User: The target is an ATP-binding protein, possibly a single domain of it: MEVKIGVRQVNRELVLESDQSAEAVAALVGEAVKADNGVLTLTDEKGRQVVVPVASLAYVEIAASGPRRVGFGA

The starting nanobody, numbered sequentially, is: QVQLVESGGGLVQAGDSLRLSCAASGLTLKDYLLGWFRQAPGREREFVASILGNISLEYGTDSVKGRFAISRDNAKNTMYLQMNSLKPEDTAVYYCAASGLVGGRFVNEYWGQGTQVTVSS

Predicted starting complex, target first:
Amino acid sequence: MEVKIGVRQVNRELVLESDQSAEAVAALVGEAVKADNGVLTLTDEKGRQVVVPVASLAYVEIAASGPRRVGFGA
Amino acid sequence: QVQLVESGGGLVQAGDSLRLSCAASGLTLKDYLLGWFRQAPGREREFVASILGNISLEYGTDSVKGRFAISRDNAKNTMYLQMNSLKPEDTAVYYCAASGLVGGRFVNEYWGQGTQVTVSS
Repeated sequence: MEVKIGVRQVNRELVLESDQSAEAVAALVGEAVKADNGVLTLTDEKGRQVVVPVASLAYVEIAASGPRRVGFGA
Repeated sequence: QVQLVESGGGLVQAGDSLRLSCAASGLTLKDYLLGWFRQAPGREREFVASILGNISLEYGTDSVKGRFAISRDNAKNTMYLQMNSLKPEDTAVYYCAASGLVGGRFVNEYWGQGTQVTVSS
């Protein structure tokens, strides 16, 4: 599953391929956003980590298909 | 009692902009995954956009990408959908929704009653 990450002050989009489900990735974003000085850590399919402080995050785009979306209709 | 109320819908011309609002009572929106959906007559409900914290979560739908933007105002406990360059195909009832994150799972889903958006050519 492809995940695209927008980082403030960086004019290049980060792109990773995740083995996790769309809901699992969204939950990681949610947990990071809730934490004081939170940090989002995602692992790509090769085991490499992408680490972004929440203060630097602009968006997270999760590729999904079908009528259901992450967090709704589960 | 939790309530989500959409507003800002109406009849507009193609190319116009609208901003939809979703006001919440009985919950604090900053703690929820928030989303906009739409349903045109005779079609299935379609995802439009979502936001979690101050981070947009966008789900690759080409029909609205680059034209619509989701945002929120925590002081007003209100979510917004800014809709630009409206097309007749955007005609639908627009719903706001909220889903709580508890123990790594999204639960406690709430839905508004919807607001009609009609775009004439």

Every effect on binding and every structure described here comes from computation, not experiment.

The binder's Glu58, in CDR2, only grazes target Val60, Glu61 and Ile62. What does p.Glu58Leu do?

Advisor: Predicted affinity increases, and this becomes the working design. Leu58 rests against target Tyr59 and Glu61 and forms backbone hydrogen bonds with Val60 and Ile62. Removing a negative charge near Glu61 probably helps CDR2 pair with this target strand.

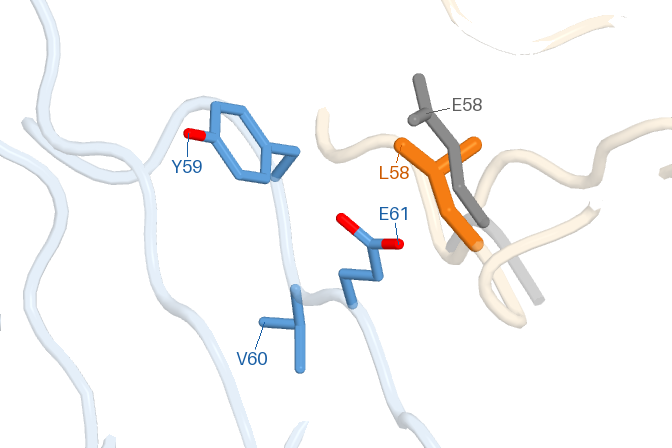
p.Glu58Leu, with the old side chain gray, the new one orange, and target Tyr59, Val60 and Glu61 blue. The close-ups each come from a single predicted structure, whose polar contacts are dashed; the text goes by what most predictions agree on, which may be fewer bonds.

User: In CDR3, Phe106 contacts the target's helical Ala26 and Ala27 and loop residue Gly71. What about p.Phe106Ser?

Advisor: It is expected to reduce affinity. Serine merely brushes target Gly71, and seems too small to bridge helix and loop.

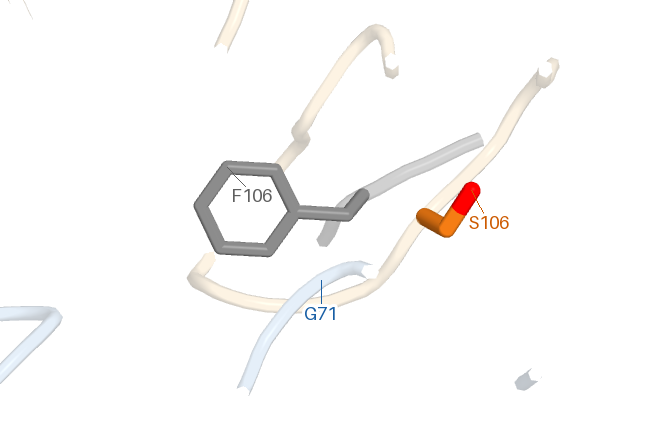
p.Phe106Ser beside target Gly71, with the old binder overlaid on the new pose.

User: Binder Ser56 bonds to the backbone of target Ala58 and Val60 and, like Leu58, touches target Tyr59. How does p.Ser56Asp/p.Leu58Tyr fare?

Advisor: The pair is computed to be unfavorable. Both positions keep their contacts, but binder Asp62 now sits near target Glu61. Repulsion may contribute, though neither change is isolated.

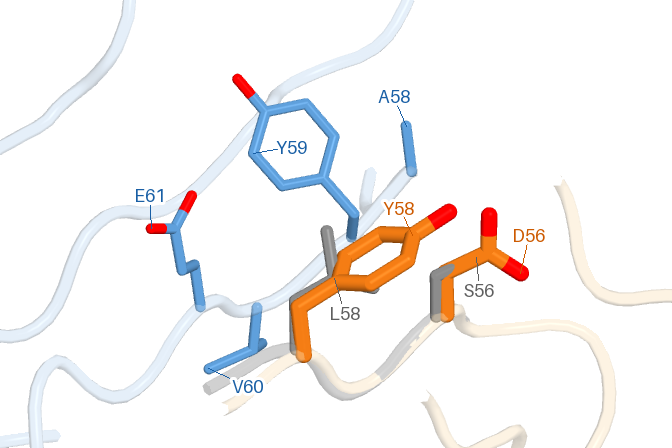
p.Ser56Asp/p.Leu58Tyr beside target Ala58 through Glu61.

User: And p.Ser56Ile/p.Leu58Glu, at those same strand-pairing positions?

Advisor: Predicted affinity decreases. Ile56 retains only its bond to target Val60, while Glu58 touches target Ile62 but loses both backbone bonds. This again suggests that glutamate disturbs the pairing.

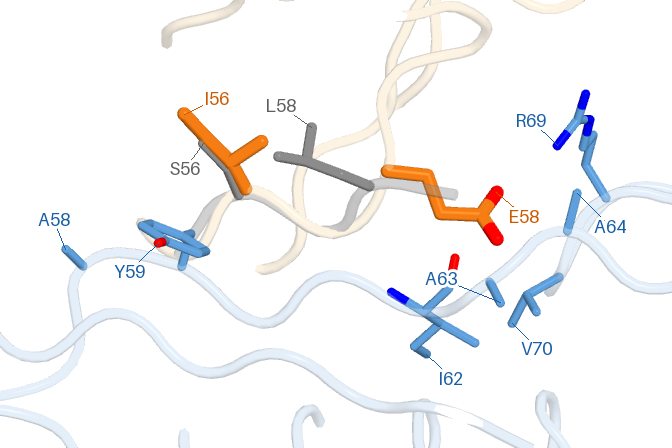
p.Ser56Ile/p.Leu58Glu near target Ala58, Tyr59 and Ile62.

User: Binder Gly53 grazes target Val33, while Phe106 spans helix and loop. What follows from p.Gly53Asp/p.Phe106Thr?

Advisor: This design is predicted to be damaging. Asp53 meets target Val33, and Thr106 hardly reaches target Gly71. A charge against a nonpolar side chain and the missing ring could both cost.

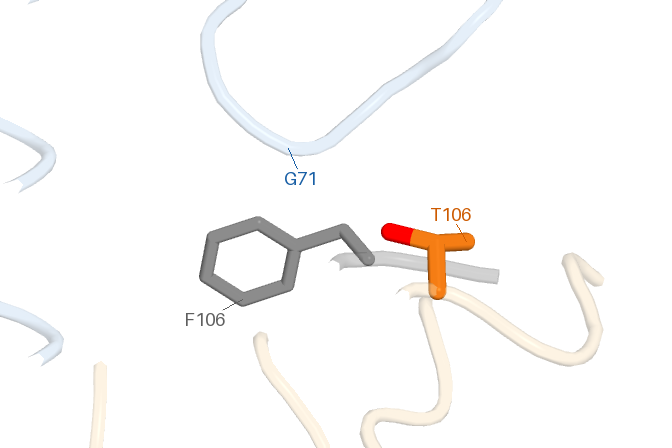
p.Phe106Thr beside target Gly71, with the old binder overlaid on the new pose.

User: In CDR1, Leu33 lies against target Gly71 and Phe72. What if it changes along with the bridging Phe106, in p.Leu33Phe/p.Phe106Pro?

Advisor: Predicted affinity falls sharply. No reliable binding arrangement emerges, so crowding by phenylalanine or distortion of CDR3 by proline remains conjecture.

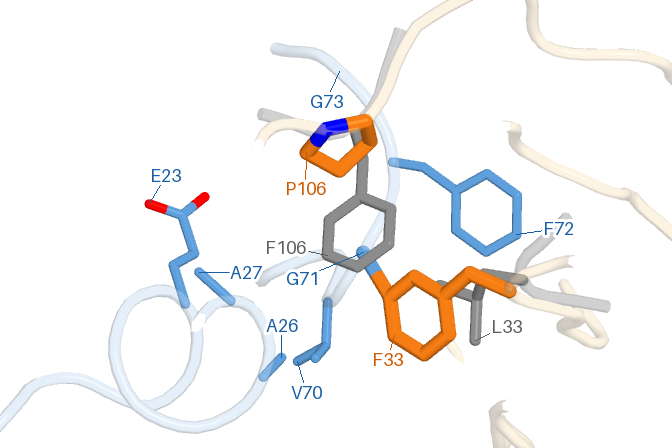
p.Leu33Phe/p.Phe106Pro with target Ala26, Ala27, Gly71 and Phe72.

User: Binder Tyr59 contacts target Ile62 and Val70, and Ser56 pairs with the strand. What about p.Ser56Asp/p.Tyr59Asn?

Advisor: It is computed to be highly unfavorable, and the complex cannot be placed with confidence. Asp56 appeared earlier in a milder loss, so removing tyrosine's broad packing surface may add to the harm.

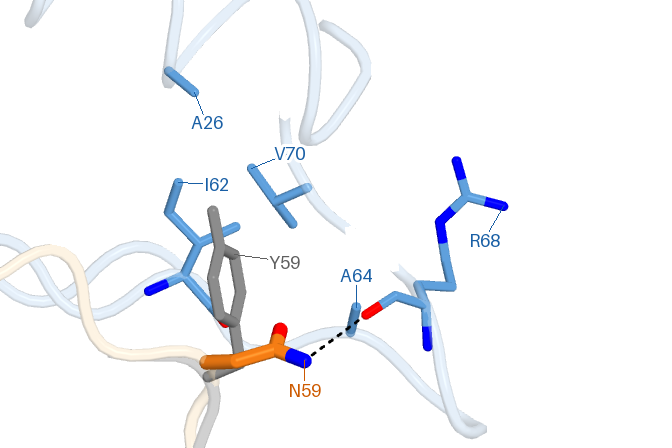
p.Tyr59Asn with target Ile62 and Val70.

User: Binder Leu52 touches the target helix at Val29 and Gly30. How does changing it with the strand-bound Ser56, p.Leu52Ile/p.Ser56Ile, turn out?

Advisor: It is expected to enhance affinity, and both changes join the working design. Ile52 touches only target Gly30, and Ile56 keeps serine's contacts. Isoleucine's preference for strands may help, but the contacts don't explain the gain.

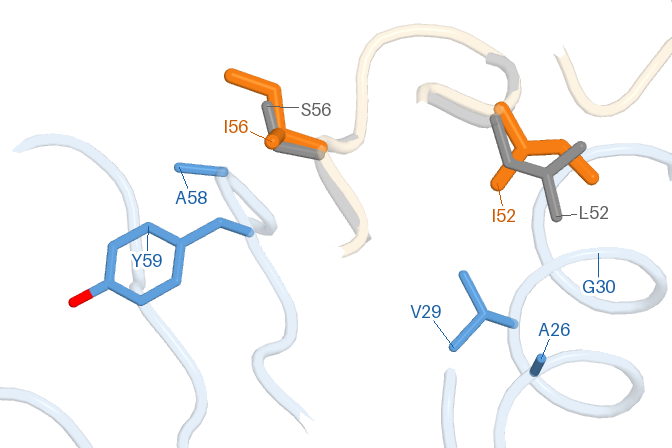
p.Leu52Ile/p.Ser56Ile beside target Val29, Gly30, Ala58 and Tyr59.

User: Binder Ile55 sits among target Val29, Leu57 and Tyr59. What does p.Ile55Tyr do?

Advisor: The change is predicted to be severely damaging, leaving no dependable model of the complex. Tyrosine is plausibly too bulky for this hydrophobic niche.

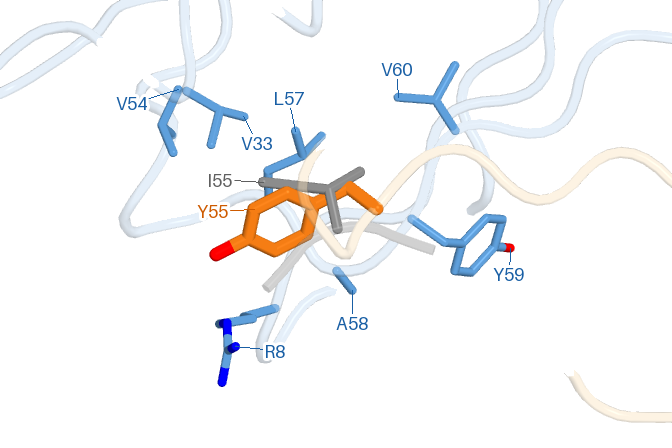
p.Ile55Tyr with target Val33, Leu57 and Tyr59.

User: Ala97 in CDR3 touches target Phe72. And p.Ala97Asn?

Advisor: Predicted affinity drops. Asn97 makes no lasting contact, binder Phe37 loses target Phe72, and binder Ser99 loses its hydrogen bond to target Gly71. A larger, polar residue probably unseats the target's ring.

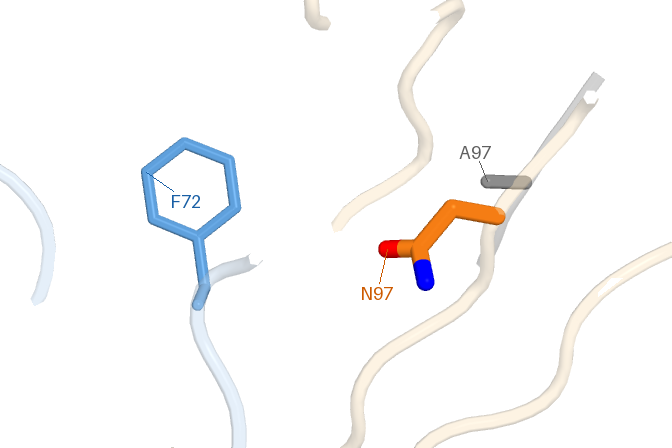
p.Ala97Asn beside target Phe72.

User: Binder Asp31 has no stable contact, while Glu109 touches target Phe72 and bonds to the Gly73 backbone. What about p.Asp31Gly/p.Glu109Tyr?

Advisor: The pair is predicted to be advantageous and enters the working design. Tyr109 lies along target Gly71, Phe72 and Gly73, while Gly31 stays out of contact. A flat ring may suit this glycine-rich loop, but either change could be responsible.

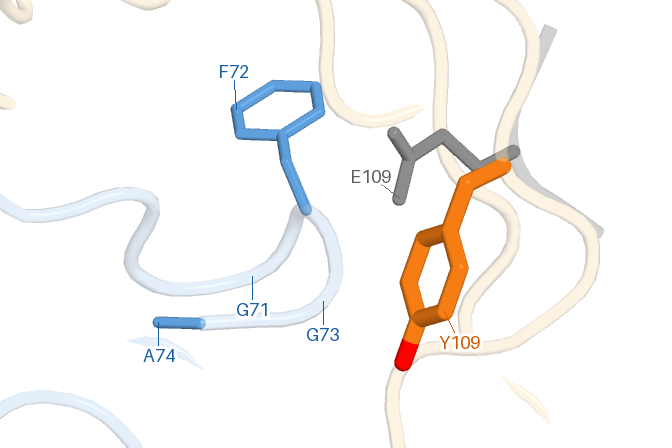
p.Glu109Tyr beside target Gly71 through Ala74.

User: Binder Ser99 bonds to target Gly71 and touches Phe72, on the loop Tyr109 covers. How does p.Ser99Ala/p.Tyr109Glu compare?

Advisor: It is predicted to be tolerated, with affinity about unchanged, so the working design stays. Ala99 keeps target Phe72, and Glu109 makes no persistent contact. Unless the changes offset each other, neither the serine's bond nor the tyrosine seems essential.

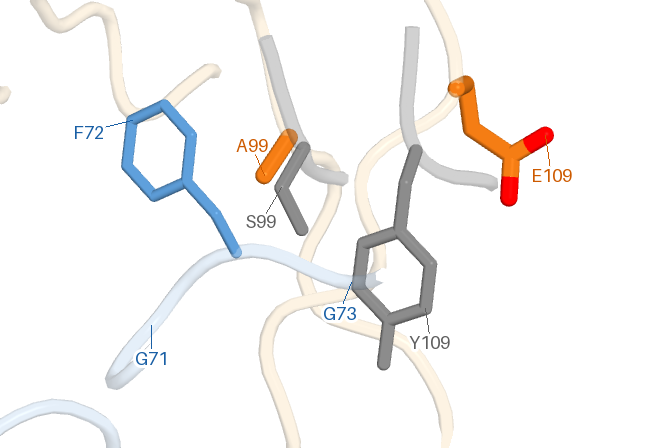
p.Ser99Ala/p.Tyr109Glu beside target Gly71, Phe72 and Gly73.

User: Binder Gly35 just reaches target Phe72. What happens with p.Gly35Tyr?

Advisor: This is computed to be unfavorable. Tyr35 finds no steady partner, and binder Leu33 and Phe37 both lose target Phe72. Glycine likely leaves the space that ring needs.

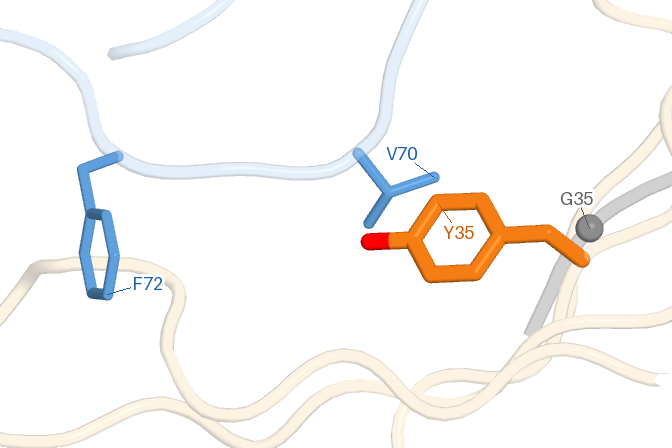
p.Gly35Tyr near target Val70 and Phe72.

User: And p.Gly35Asp/p.Ile55Val, changing that glycine and the isoleucine that contacts target Val29, Leu57 and Tyr59?

Advisor: Predicted affinity decreases greatly. The binder shifts, its Leu33 and Phe37 again lose target Phe72, and Val55 touches target Val33 and Leu57. The recurring loss points toward position 35, though valine may contribute.

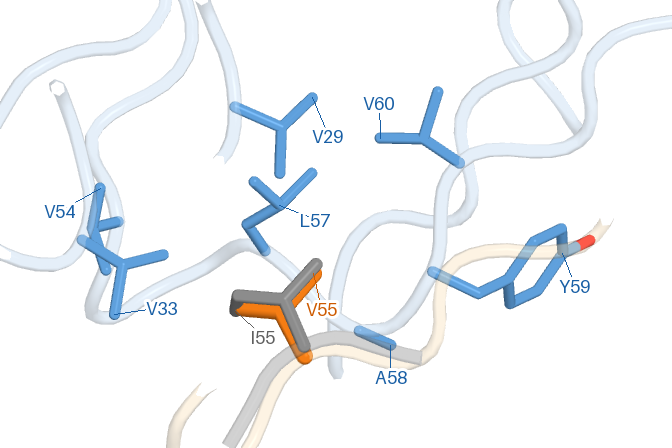
p.Ile55Val among target Val29, Val33, Leu57 and Tyr59.

User: Binder Leu58 pairs with target Val60 and Ile62, and Ser99 holds target Gly71 and Phe72. What of p.Leu58Phe/p.Ser99Leu?

Advisor: It is expected to reduce affinity drastically, and no trustworthy complex results. Either larger side chain might crowd the interface.

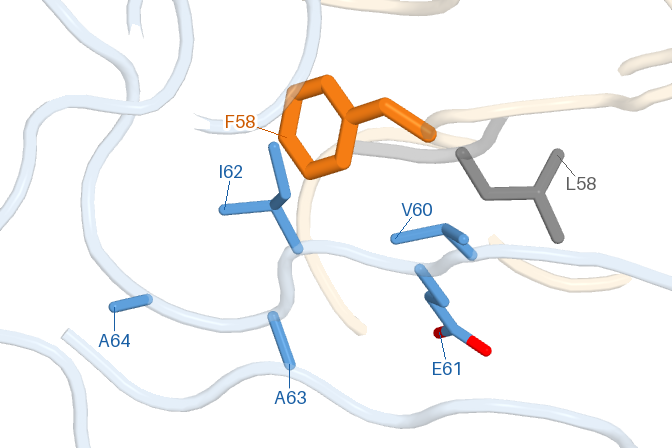
p.Leu58Phe with target Val60 through Ala64.

User: Binder Phe106 still contacts target Ala26, Ala27 and Gly71. What does p.Phe106Ser do in the current working design?

Advisor: Here it is computed to be strongly unfavorable, with no credible docking. That supports a bridging role for the ring, though the greater loss this time is unexplained.

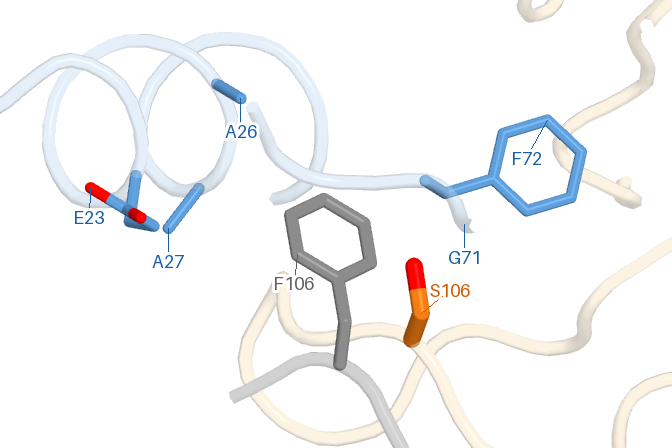
p.Phe106Ser with target Ala26, Ala27 and Gly71.

User: Binder Ile52 touches target Gly30, and Leu58 lies on target Glu61. What about reverting both, p.Ile52Leu/p.Leu58Glu?

Advisor: Predicted affinity decreases steeply. Leu52 regains target Val29, while Glu58 gives up its backbone bonds for a salt bridge with target Arg69. That bridge apparently cannot replace strand pairing, although the two changes are not separated.

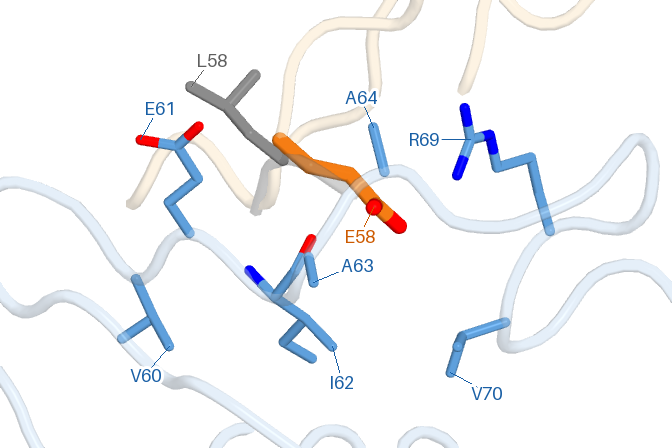
p.Leu58Glu near target Val60, Glu61, Ile62 and Arg69.

User: Binder Phe106 reaches the target helix, and Tyr109 covers target Gly71 through Gly73. How does p.Phe106Val/p.Tyr109Phe do?

Advisor: The combination is predicted to be damaging. Val106 touches target Gly71 and Gly73, and Phe109 touches target Phe72 and Gly73. Position 106 leaves the helix and binder Leu101 loses target Ala27 and Gly30, which may explain the decline.

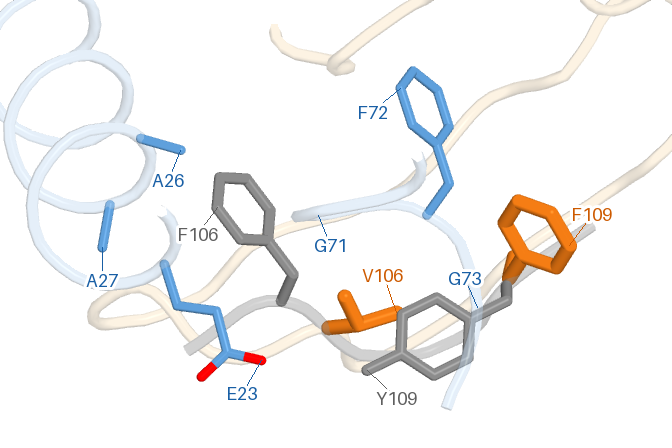
p.Phe106Val/p.Tyr109Phe with target Ala26, Ala27 and Gly71 through Gly73.

User: Binder Ser99 and Tyr109 both contact target Gly71 and Phe72. What about p.Ser99His/p.Tyr109Met?

Advisor: It is expected to reduce affinity. Both new residues touch target Phe72, and His99 bonds to its backbone, but neither holds Gly71. Since a design with Ala99 and Glu109 is tolerated, histidine's bulk is a plausible cause.

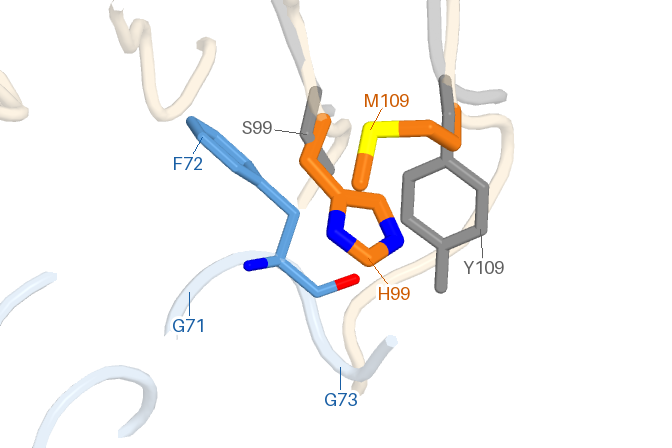
p.Ser99His/p.Tyr109Met beside target Gly71, Phe72 and Gly73.

User: Which design is best overall, and what does this target want?

Advisor: The best carries p.Asp31Gly/p.Leu52Ile/p.Ser56Ile/p.Glu58Leu/p.Glu109Tyr: QVQLVESGGGLVQAGDSLRLSCAASGLTLKGYLLGWFRQAPGREREFVASIIGNIILLYGTDSVKGRFAISRDNAKNTMYLQMNSLKPEDTAVYYCAASGLVGGRFVNYYWGQGTQVTVSS

Its predicted affinity is far above that of the starting nanobody, with moderate confidence in the modelled interface.

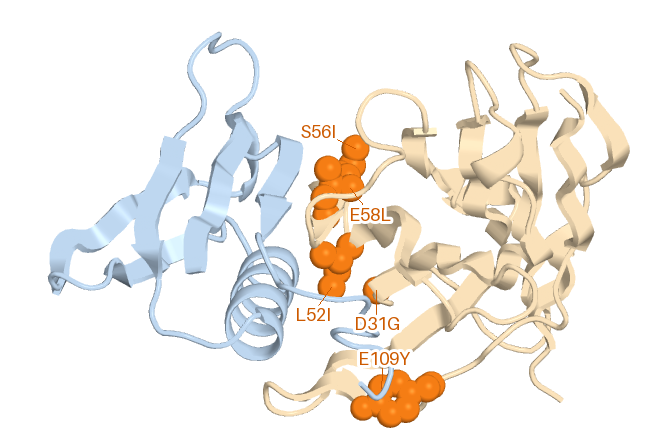
The final complex, with the target pale blue, the binder pale orange and the changed side chains as orange spheres.

The predictions favor a CDR2 that pairs backbone to backbone with the target strand from Ala58 to Ile62. On the binder, that goes with leucine at 58, Tyr59 for hydrophobic packing, a compact nonpolar Ile55, and Ile52 and Ile56, which are supported only as a pair.

They also favor an aromatic binder Phe106 spanning the target's helix and loop, and a pocket for target Phe72, lined by binder Leu33 and Phe37 and kept open by small residues at 35, 97 and 99. Binder Tyr109, gained together with Gly31, appears less critical. They argue against glutamate at binder position 58, tyrosine at 55, smaller residues at 106, and added bulk or charge inside that pocket.